Substitutions in a nanobody against the curli assembly protein CsgC

The target is the curli assembly protein CsgC.

Target sequence: MQADINLQAWLESHAGNGMTTIVAYVSAARETDLQYDIRLRNSGQGSSSAVAQSGMVHVGQNQPSQVSTMTVTPVRGGKCEVGLTLREGNAVVGQYTLDCSAK

Starting nanobody, numbered sequentially along the chain: QVQLQESGGGLVQPGGSLRLSCAASGGFIRTVQMSWVRQAPGEGREWVSSIMYKPDITFYADSVKGRFTIARDNVKNTLYLLMDSLKSDDTAVYYCAKPMVNPPSGWRNHWGQGTQVTVSS

The predicted pose of the binder on its target:
Amino acid sequence: MQADINLQAWLESHAGNGMTTIVAYVSAARETDLQYDIRLRNSGQGSSSAVAQSGMVHVGQNQPSQVSTMTVTPVRGGKCEVGLTLREGNAVVGQYTLDCSAK
Amino acid sequence: QVQLQESGGGLVQPGGSLRLSCAASGGFIRTVQMSWVRQAPGEGREWVSSIMYKPDITFYADSVKGRFTIARDNVKNTLYLLMDSLKSDDTAVYYCAKPMVNPPSGWRNHWGQGTQVTVSS
Repeated sequence: MQADINLQAWLESHAGNGMTTIVAYVSAARETDLQYDIRLRNSGQGSSSAVAQSGMVHVGQNQPSQVSTMTVTPVRGGKCEVGLTLREGNAVVGQYTLDCSAK
Repeated sequence: QVQLQESGGGLVQPGGSLRLSCAASGGFIRTVQMSWVRQAPGEGREWVSSIMYKPDITFYADSVKGRFTIARDNVKNTLYLLMDSLKSDDTAVYYCAKPMVNPPSGWRNHWGQGTQVTVSS
């Protein structure tokens, strides 16, 4: 196999007006096109919500690339979690569970 | 039809500064991530900086962090790269890149023609 794809995935969050905007990013050591499936689950205090999105993202070599933007109402004392699966063609090349709980 | 036109390049001494502009037409830059990419002679393209949208979060390659600043003017539909403390290694053609909407195959960018930055003593 040639170079390792060396995927990284992370979240950035921005709070405002009682809402939290969660943005998912990826980067790779080589240029690639990825299929993504992303699911956010936000739960606690007797309530829950989920967001699911899928699509394609182009990732330039070592270039942070925005995958998804999701807006949620924070739940105090609750759990917020993002599951992200990345495929190159039919192969899963990344699978992540990322914390989006309030900090 | 989206068009991107870079400008502001030139010859500068080490330690100098330049401000690059990328004027966009045929599509708005406020709703997509925008990037600067550079290419030195005989090398592949190297990502320099990106500005995201909703919110406008900025990212920089390690080689330029602390020296370069990316900015977006949504009224003028223009992307900027402010370059300070320039080094000879920054010599390259600088391109701005805008993601295509509904590309004919795969994901693609619109690219400008580029602007030459030359840093020499």

All structures and binding effects described here, however plausible, are computed predictions and have not been measured.

Trial 1. The binder receives Phe59Ser in CDR2 and Trp107Thr in CDR3. Phe59 lies against target Trp10, Tyr25 and Pro64, while Trp107 covers target Met56, Val57 and His58 and hydrogen-bonds to the Met56 backbone. The pair is predicted to render the binder less sticky toward the target than the starting design, which remains the running best. No reliable complex emerges. Losing aromatic surface is a plausible cause, but the two effects cannot be separated.

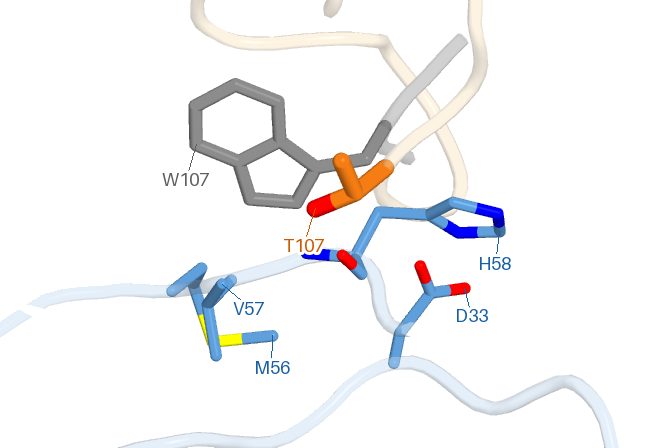
Trp107Thr near target Met56, Val57 and His58, with the old side chain in gray, the new in orange and target residues in blue. The close-ups each come from a single predicted structure, whose polar contacts are dashed; some don't hold up in repeat predictions, and the text doesn't count them.

Trial 2. Ile29Ser replaces a hydrophobic CDR1 residue that has no consistent contact with the target. Of the running best and this variant, the better predicted binder is the running best. The variant cannot be placed with confidence, and contacts do not explain the loss; the isoleucine may help to shape its loop.

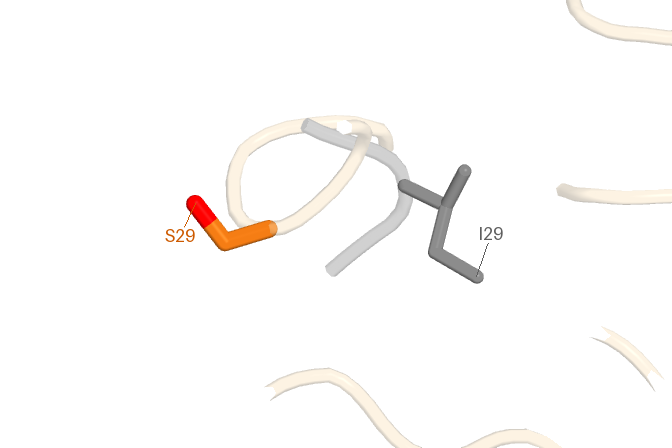
Ile29Ser overlaid on the earlier pose, with no target residue close enough to draw.

Trial 3. Pro55Glu alters a CDR2 proline that rests on target His14. With this substitution, the binder is expected to underperform the running best. Its position on the target is uncertain. Although glutamate could in principle pair with histidine, the compact proline ring and its restraint on the backbone may be worth more here.

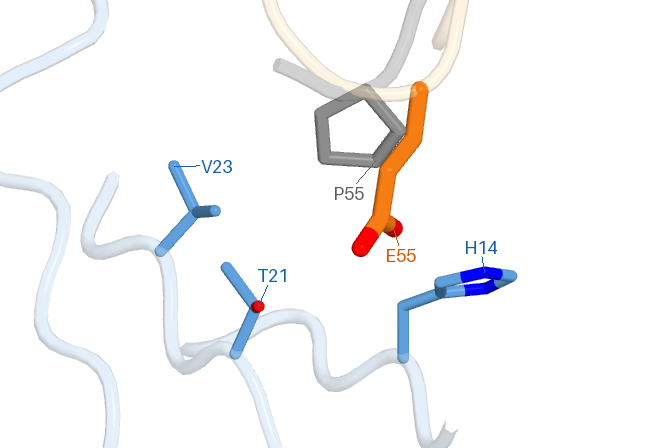
Pro55Glu overlaid on the earlier pose, beside target His14, Thr21 and Val23.

Trial 4. Gln33Val changes a CDR1 residue whose side chain hydrogen-bonds to the backbone of target Gln66. The substitution makes for a worse predicted binder, with no dependable pose. Valine is short and has no polar side-chain group, so loss of that bond is the likely cost.

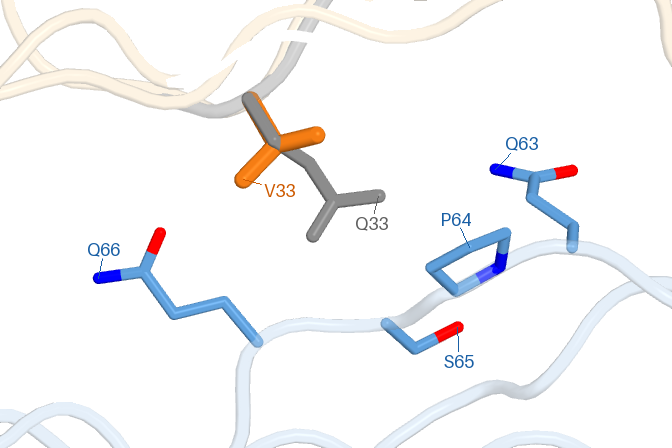
Gln33Val overlaid on the earlier pose, beside target Gln63 through Gln66.

Trial 5. Tyr53Ile and Phe59Glu enter CDR2 together. Tyr53 leans on target Gln66 and hydrogen-bonds to it through the binder's backbone; Phe59 meets target Trp10, Tyr25 and Pro64. Predicted binding is down against the running best, and the new contacts are unresolved. A carboxylate probably suits those three rings poorly, although the lost tyrosine may also contribute.

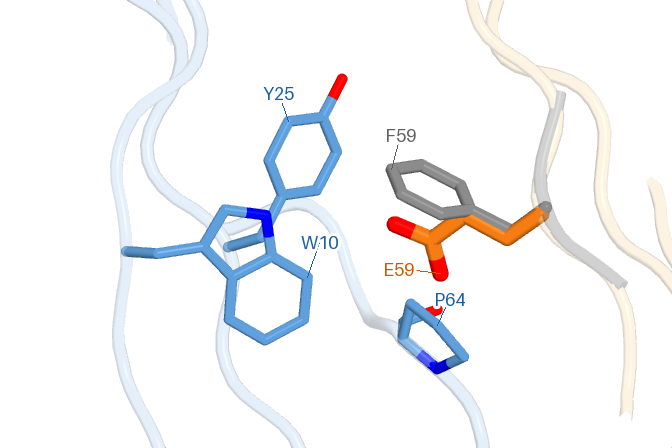
Phe59Glu overlaid on the earlier pose, beside target Trp10, Tyr25 and Pro64.

Trial 6. Phe59His, made alone, exchanges the ring facing target Trp10, Tyr25 and Pro64 for an imidazole. In the model, this leaves the binder less sticky than the running best, without a well-defined complex. Histidine is smaller and more polar than phenylalanine, which suggests that aromatic character alone does not satisfy this patch.

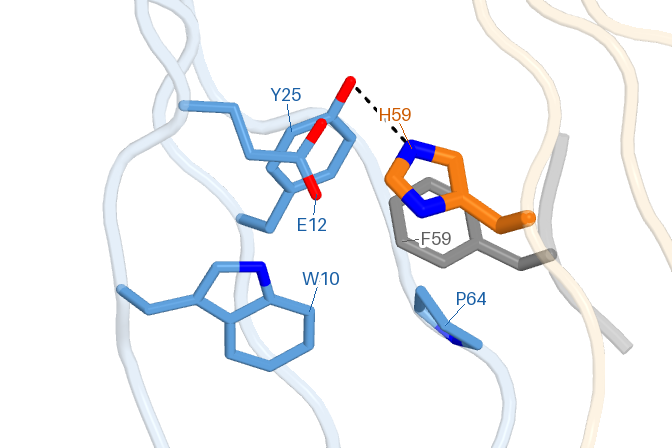
Phe59His with target Trp10, Glu12, Tyr25 and Pro64.

Trial 7. Ser35Leu replaces a CDR1 serine that hydrogen-bonds to target Gln63. Between the variant and the running best, the prediction favors the running best. The variant has no trustworthy pose. Leucine adds bulk and cannot bond to the glutamine amide, so it may leave that group without a polar partner.

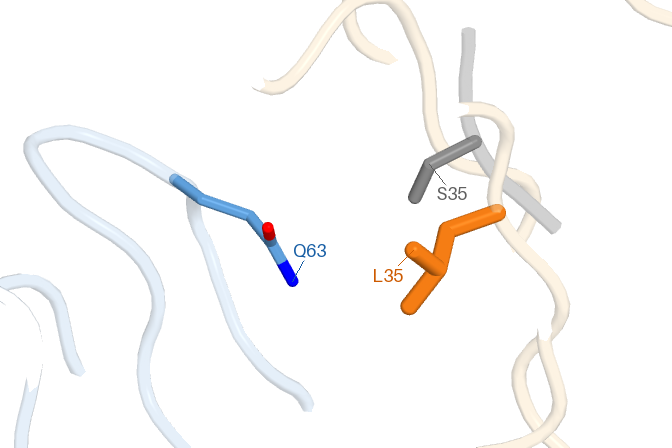
Ser35Leu with target Gln63.

Trial 8. Ser35Asn and Trp107Leu are combined. Ser35 bonds to target Gln63, and Trp107 lies along target Met56 to His58, bonding to the Met56 backbone. With both included, the binder is predicted to outbind the running best, and both are carried forward. Asn35 sits against Gln63, Leu107 has no persistent target contact, and binder Ile57 gains contact with target Tyr25. The interface may settle differently, but neither substitution can be credited alone. The tryptophan's contacts appear dispensable in this combination.

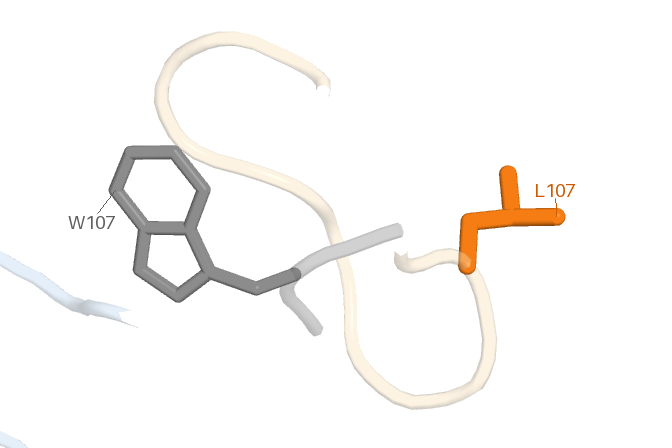
Trp107Leu with the previous binder overlaid on the new pose and no target residue close enough to draw.

Trial 9. Ile57Thr alters a CDR2 residue pressed against target Glu12, His14 and Tyr25. It makes for a better predicted binder and joins the running best. Thr57 only grazes the same residues, so added contact does not explain the gain. Threonine keeps the branched shape of isoleucine while being smaller and more polar, which may suit a site bordered by glutamate and histidine.

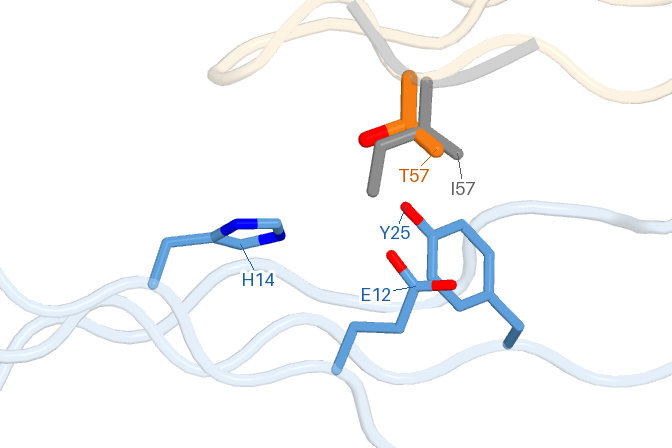
Ile57Thr with target Glu12, His14 and Tyr25.

Trial 10. Lys54Phe and Phe59Arg are paired in CDR2. Lys54 just brushes target Thr21, Val23 and Thr69, while Phe59 covers target Trp10, Tyr25 and Pro64. Computed binding falls far below that of the running best. The binder adopts a different pose, with Phe54 against target His14 and Val23, and Arg59 hydrogen-bonded to target Gln63, Ser65 and the His58 backbone. These new contacts apparently do not compensate for the original arrangement, though either substitution could drive the shift.

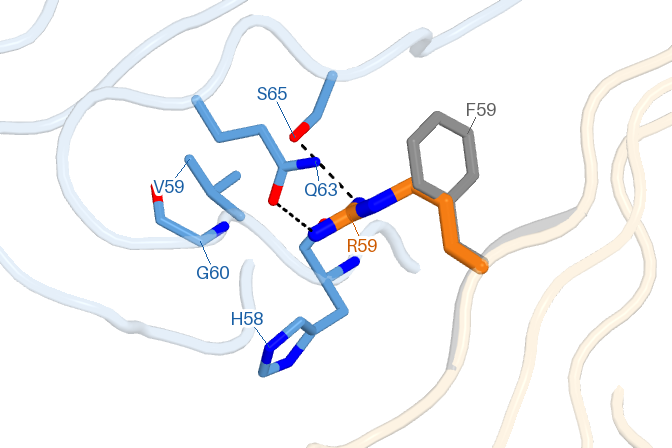
Phe59Arg near target His58, Gln63 and Ser65, with the previous binder overlaid on the new pose.

Trial 11. Thr57Gly removes the side chain that skims target Glu12, His14 and Tyr25. This is predicted to render the binder far less sticky, and no reliable complex is obtained. Such light contacts hardly account for so large a loss. Glycine may instead loosen the CDR2 backbone, which a branched residue helps to keep extended.

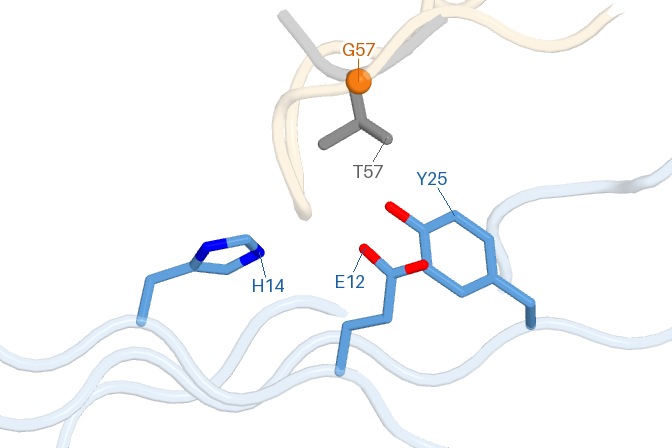
Thr57Gly overlaid on the earlier pose, beside target Glu12, His14 and Tyr25.

Trial 12. Met52Arg changes a CDR2 residue nestled among target Tyr25, Pro64 and Gln66. Of the two designs, the better predicted binder is by far the running best. The variant's placement is uncertain. Arginine is flexible like methionine, but it probably brings a bulky, charged tip into a site with no acidic partner.

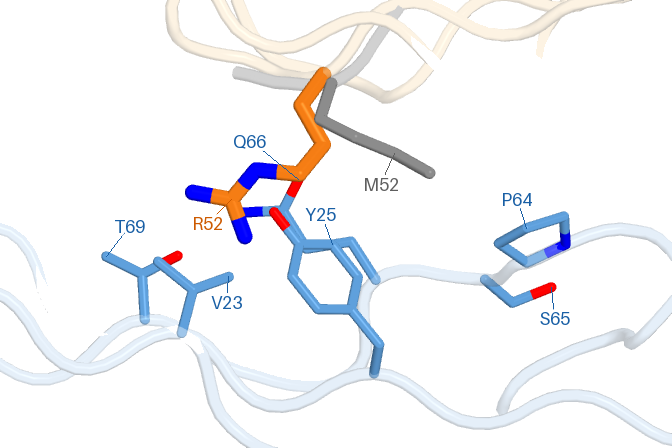
Met52Arg overlaid on the earlier pose, near target Tyr25, Pro64 and Gln66.

Trial 13. Phe59Leu puts an aliphatic side chain in place of the ring that meets target Trp10, Tyr25 and Pro64. With leucine present, the binder is expected to fall well short of the running best, and it lacks a dependable pose. Hydrophobicity alone thus seems insufficient; the shorter, forked leucine may have too little reach or an unsuitable shape.

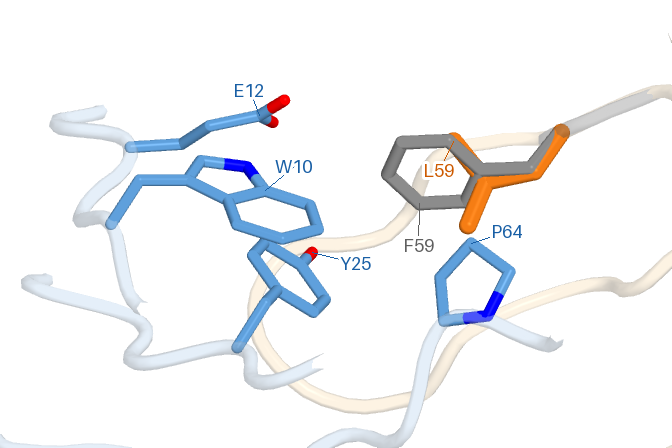
Phe59Leu overlaid on the earlier pose, near target Trp10, Tyr25 and Pro64.

Trial 14. Pro99Ser replaces a CDR3 proline that makes no lasting target contact. The substitution makes for a better predicted binder and is retained in the running best. Ser99 hydrogen-bonds to target Gln63, as binder Asn35 now does too. Further along CDR3, Asn102 gains contact with target Gly55 and a backbone-to-backbone hydrogen bond with target Met56. Serine probably helps both by supplying a hydroxyl and by freeing the loop to align with the target strand.

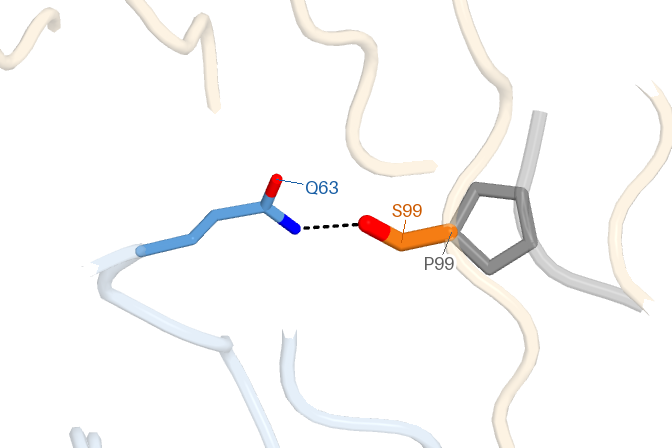
Pro99Ser with target Gln63.

Trial 15. Gln33Asn shortens by one methylene a side chain that, in the running best, hydrogen-bonds to the backbone of target Pro64 and Gln66. Predicted binding is sharply down, and the complex is poorly defined. Because the amide is preserved, the likely problem is reach. Together with Gln33Val, this suggests that the position needs both length and a polar tip.

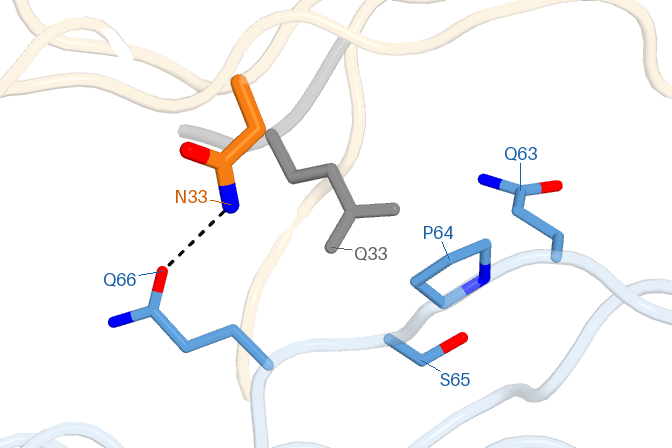
Gln33Asn with target Gln63, Pro64, Ser65 and Gln66.

Trial 16. Thr57Ile restores the starting residue where threonine lightly touches target Glu12, His14 and Tyr25. In the model, this renders the binder less sticky than the running best. Ile57 lies against His14, so closer contact again brings no advantage. The apparent preference for a smaller, polar, branched residue persists with Ser99 in place.

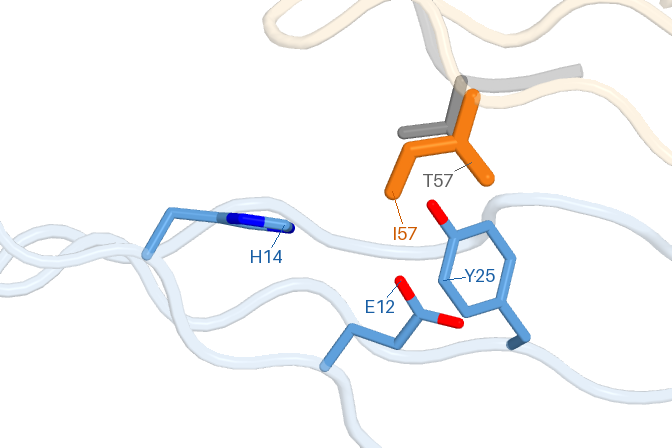
Thr57Ile with target Glu12, His14 and Tyr25.

Trial 17. Asn35Phe replaces an amide that both rests on and hydrogen-bonds to target Gln63. Of the variant and the running best, the running best is predicted to bind much better. Phe35 still touches Gln63 but cannot form the bond. The binder also loses the bonds from Ser99 to target Gln63 and from Gln33 to the target Pro64 backbone, along with the contact of Asn102 with target Gly55. The large ring probably disrupts a shared polar network, consistent with the result for Ser35Leu.

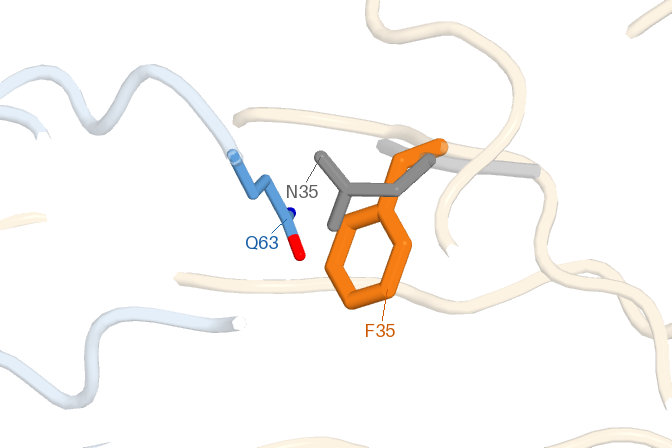
Asn35Phe with target Gln63.

Trial 18. Phe59Met exchanges the ring, which now contacts target Tyr25 and Pro64, for an unbranched thioether. With this substitution, the binder is expected to track the running best closely, and Phe59 is kept. Met59 meets the same two target residues. Its length and flexibility may let it fill the space in a way that leucine cannot, although the two are tested in slightly different backgrounds.

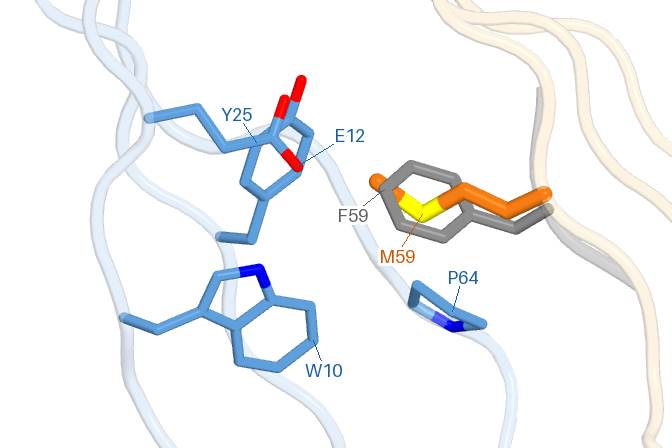
Phe59Met with target Trp10, Glu12, Tyr25 and Pro64.

The best design overall is the variant from trial 14. It carries Ser35Asn, Ile57Thr, Pro99Ser and Trp107Leu, has a confidently modelled interface, and is predicted to bind far better than the starting design.

Final sequence: QVQLQESGGGLVQPGGSLRLSCAASGGFIRTVQMNWVRQAPGEGREWVSSIMYKPDTTFYADSVKGRFTIARDNVKNTLYLLMDSLKSDDTAVYYCAKSMVNPPSGLRNHWGQGTQVTVSS

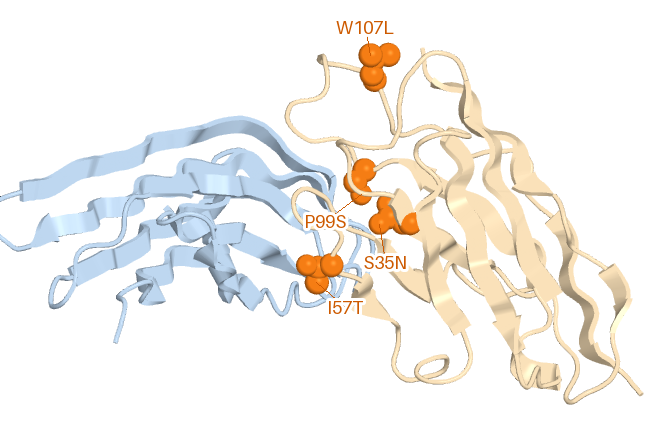
The final complex, with the target in pale blue, the binder in pale orange and side chains that differ from the start as orange spheres.

The predictions favor a binder that meets the target's Gln63 to Gln66 segment with polar side chains of suitable length. Binder Gln33 reaches the backbone of Pro64 and Gln66, while binder Asn35 and Ser99 share Gln63. Beside this network, target Tyr25 and Pro64 call for nonpolar side chains with enough reach: methionine at binder position 52, and phenylalanine or methionine at 59. Elsewhere in CDR2, Tyr53 holds target Gln66, Pro55 rests on target His14, and threonine is the best residue tried at 57.

The predictions also favor a CDR3 that can pair with the target's Gly55 to His58 strand. Binder Met100 and Asn102 form backbone hydrogen bonds with target His58 and Met56, respectively, while Val101 contacts target Tyr36 and Val57, and Asn109 contacts target His58. In the binder's framework, Trp47 covers target Asn62 to Pro64, and Arg45 forms a salt bridge with target Glu31. These CDR3 and framework residues are not varied, so their side-chain preferences are untested.

The changes disfavored in the predictions are shorter side chains at binder position 33, bulky hydrophobic ones at 35, arginine at 52, glutamate at 55, glycine or isoleucine at 57, and proline at 99. At 59, histidine and leucine are best avoided, as probably are serine and charged residues, which are tested only in pairs. Ile29 is preferred to serine even though it has no steady contact with the target.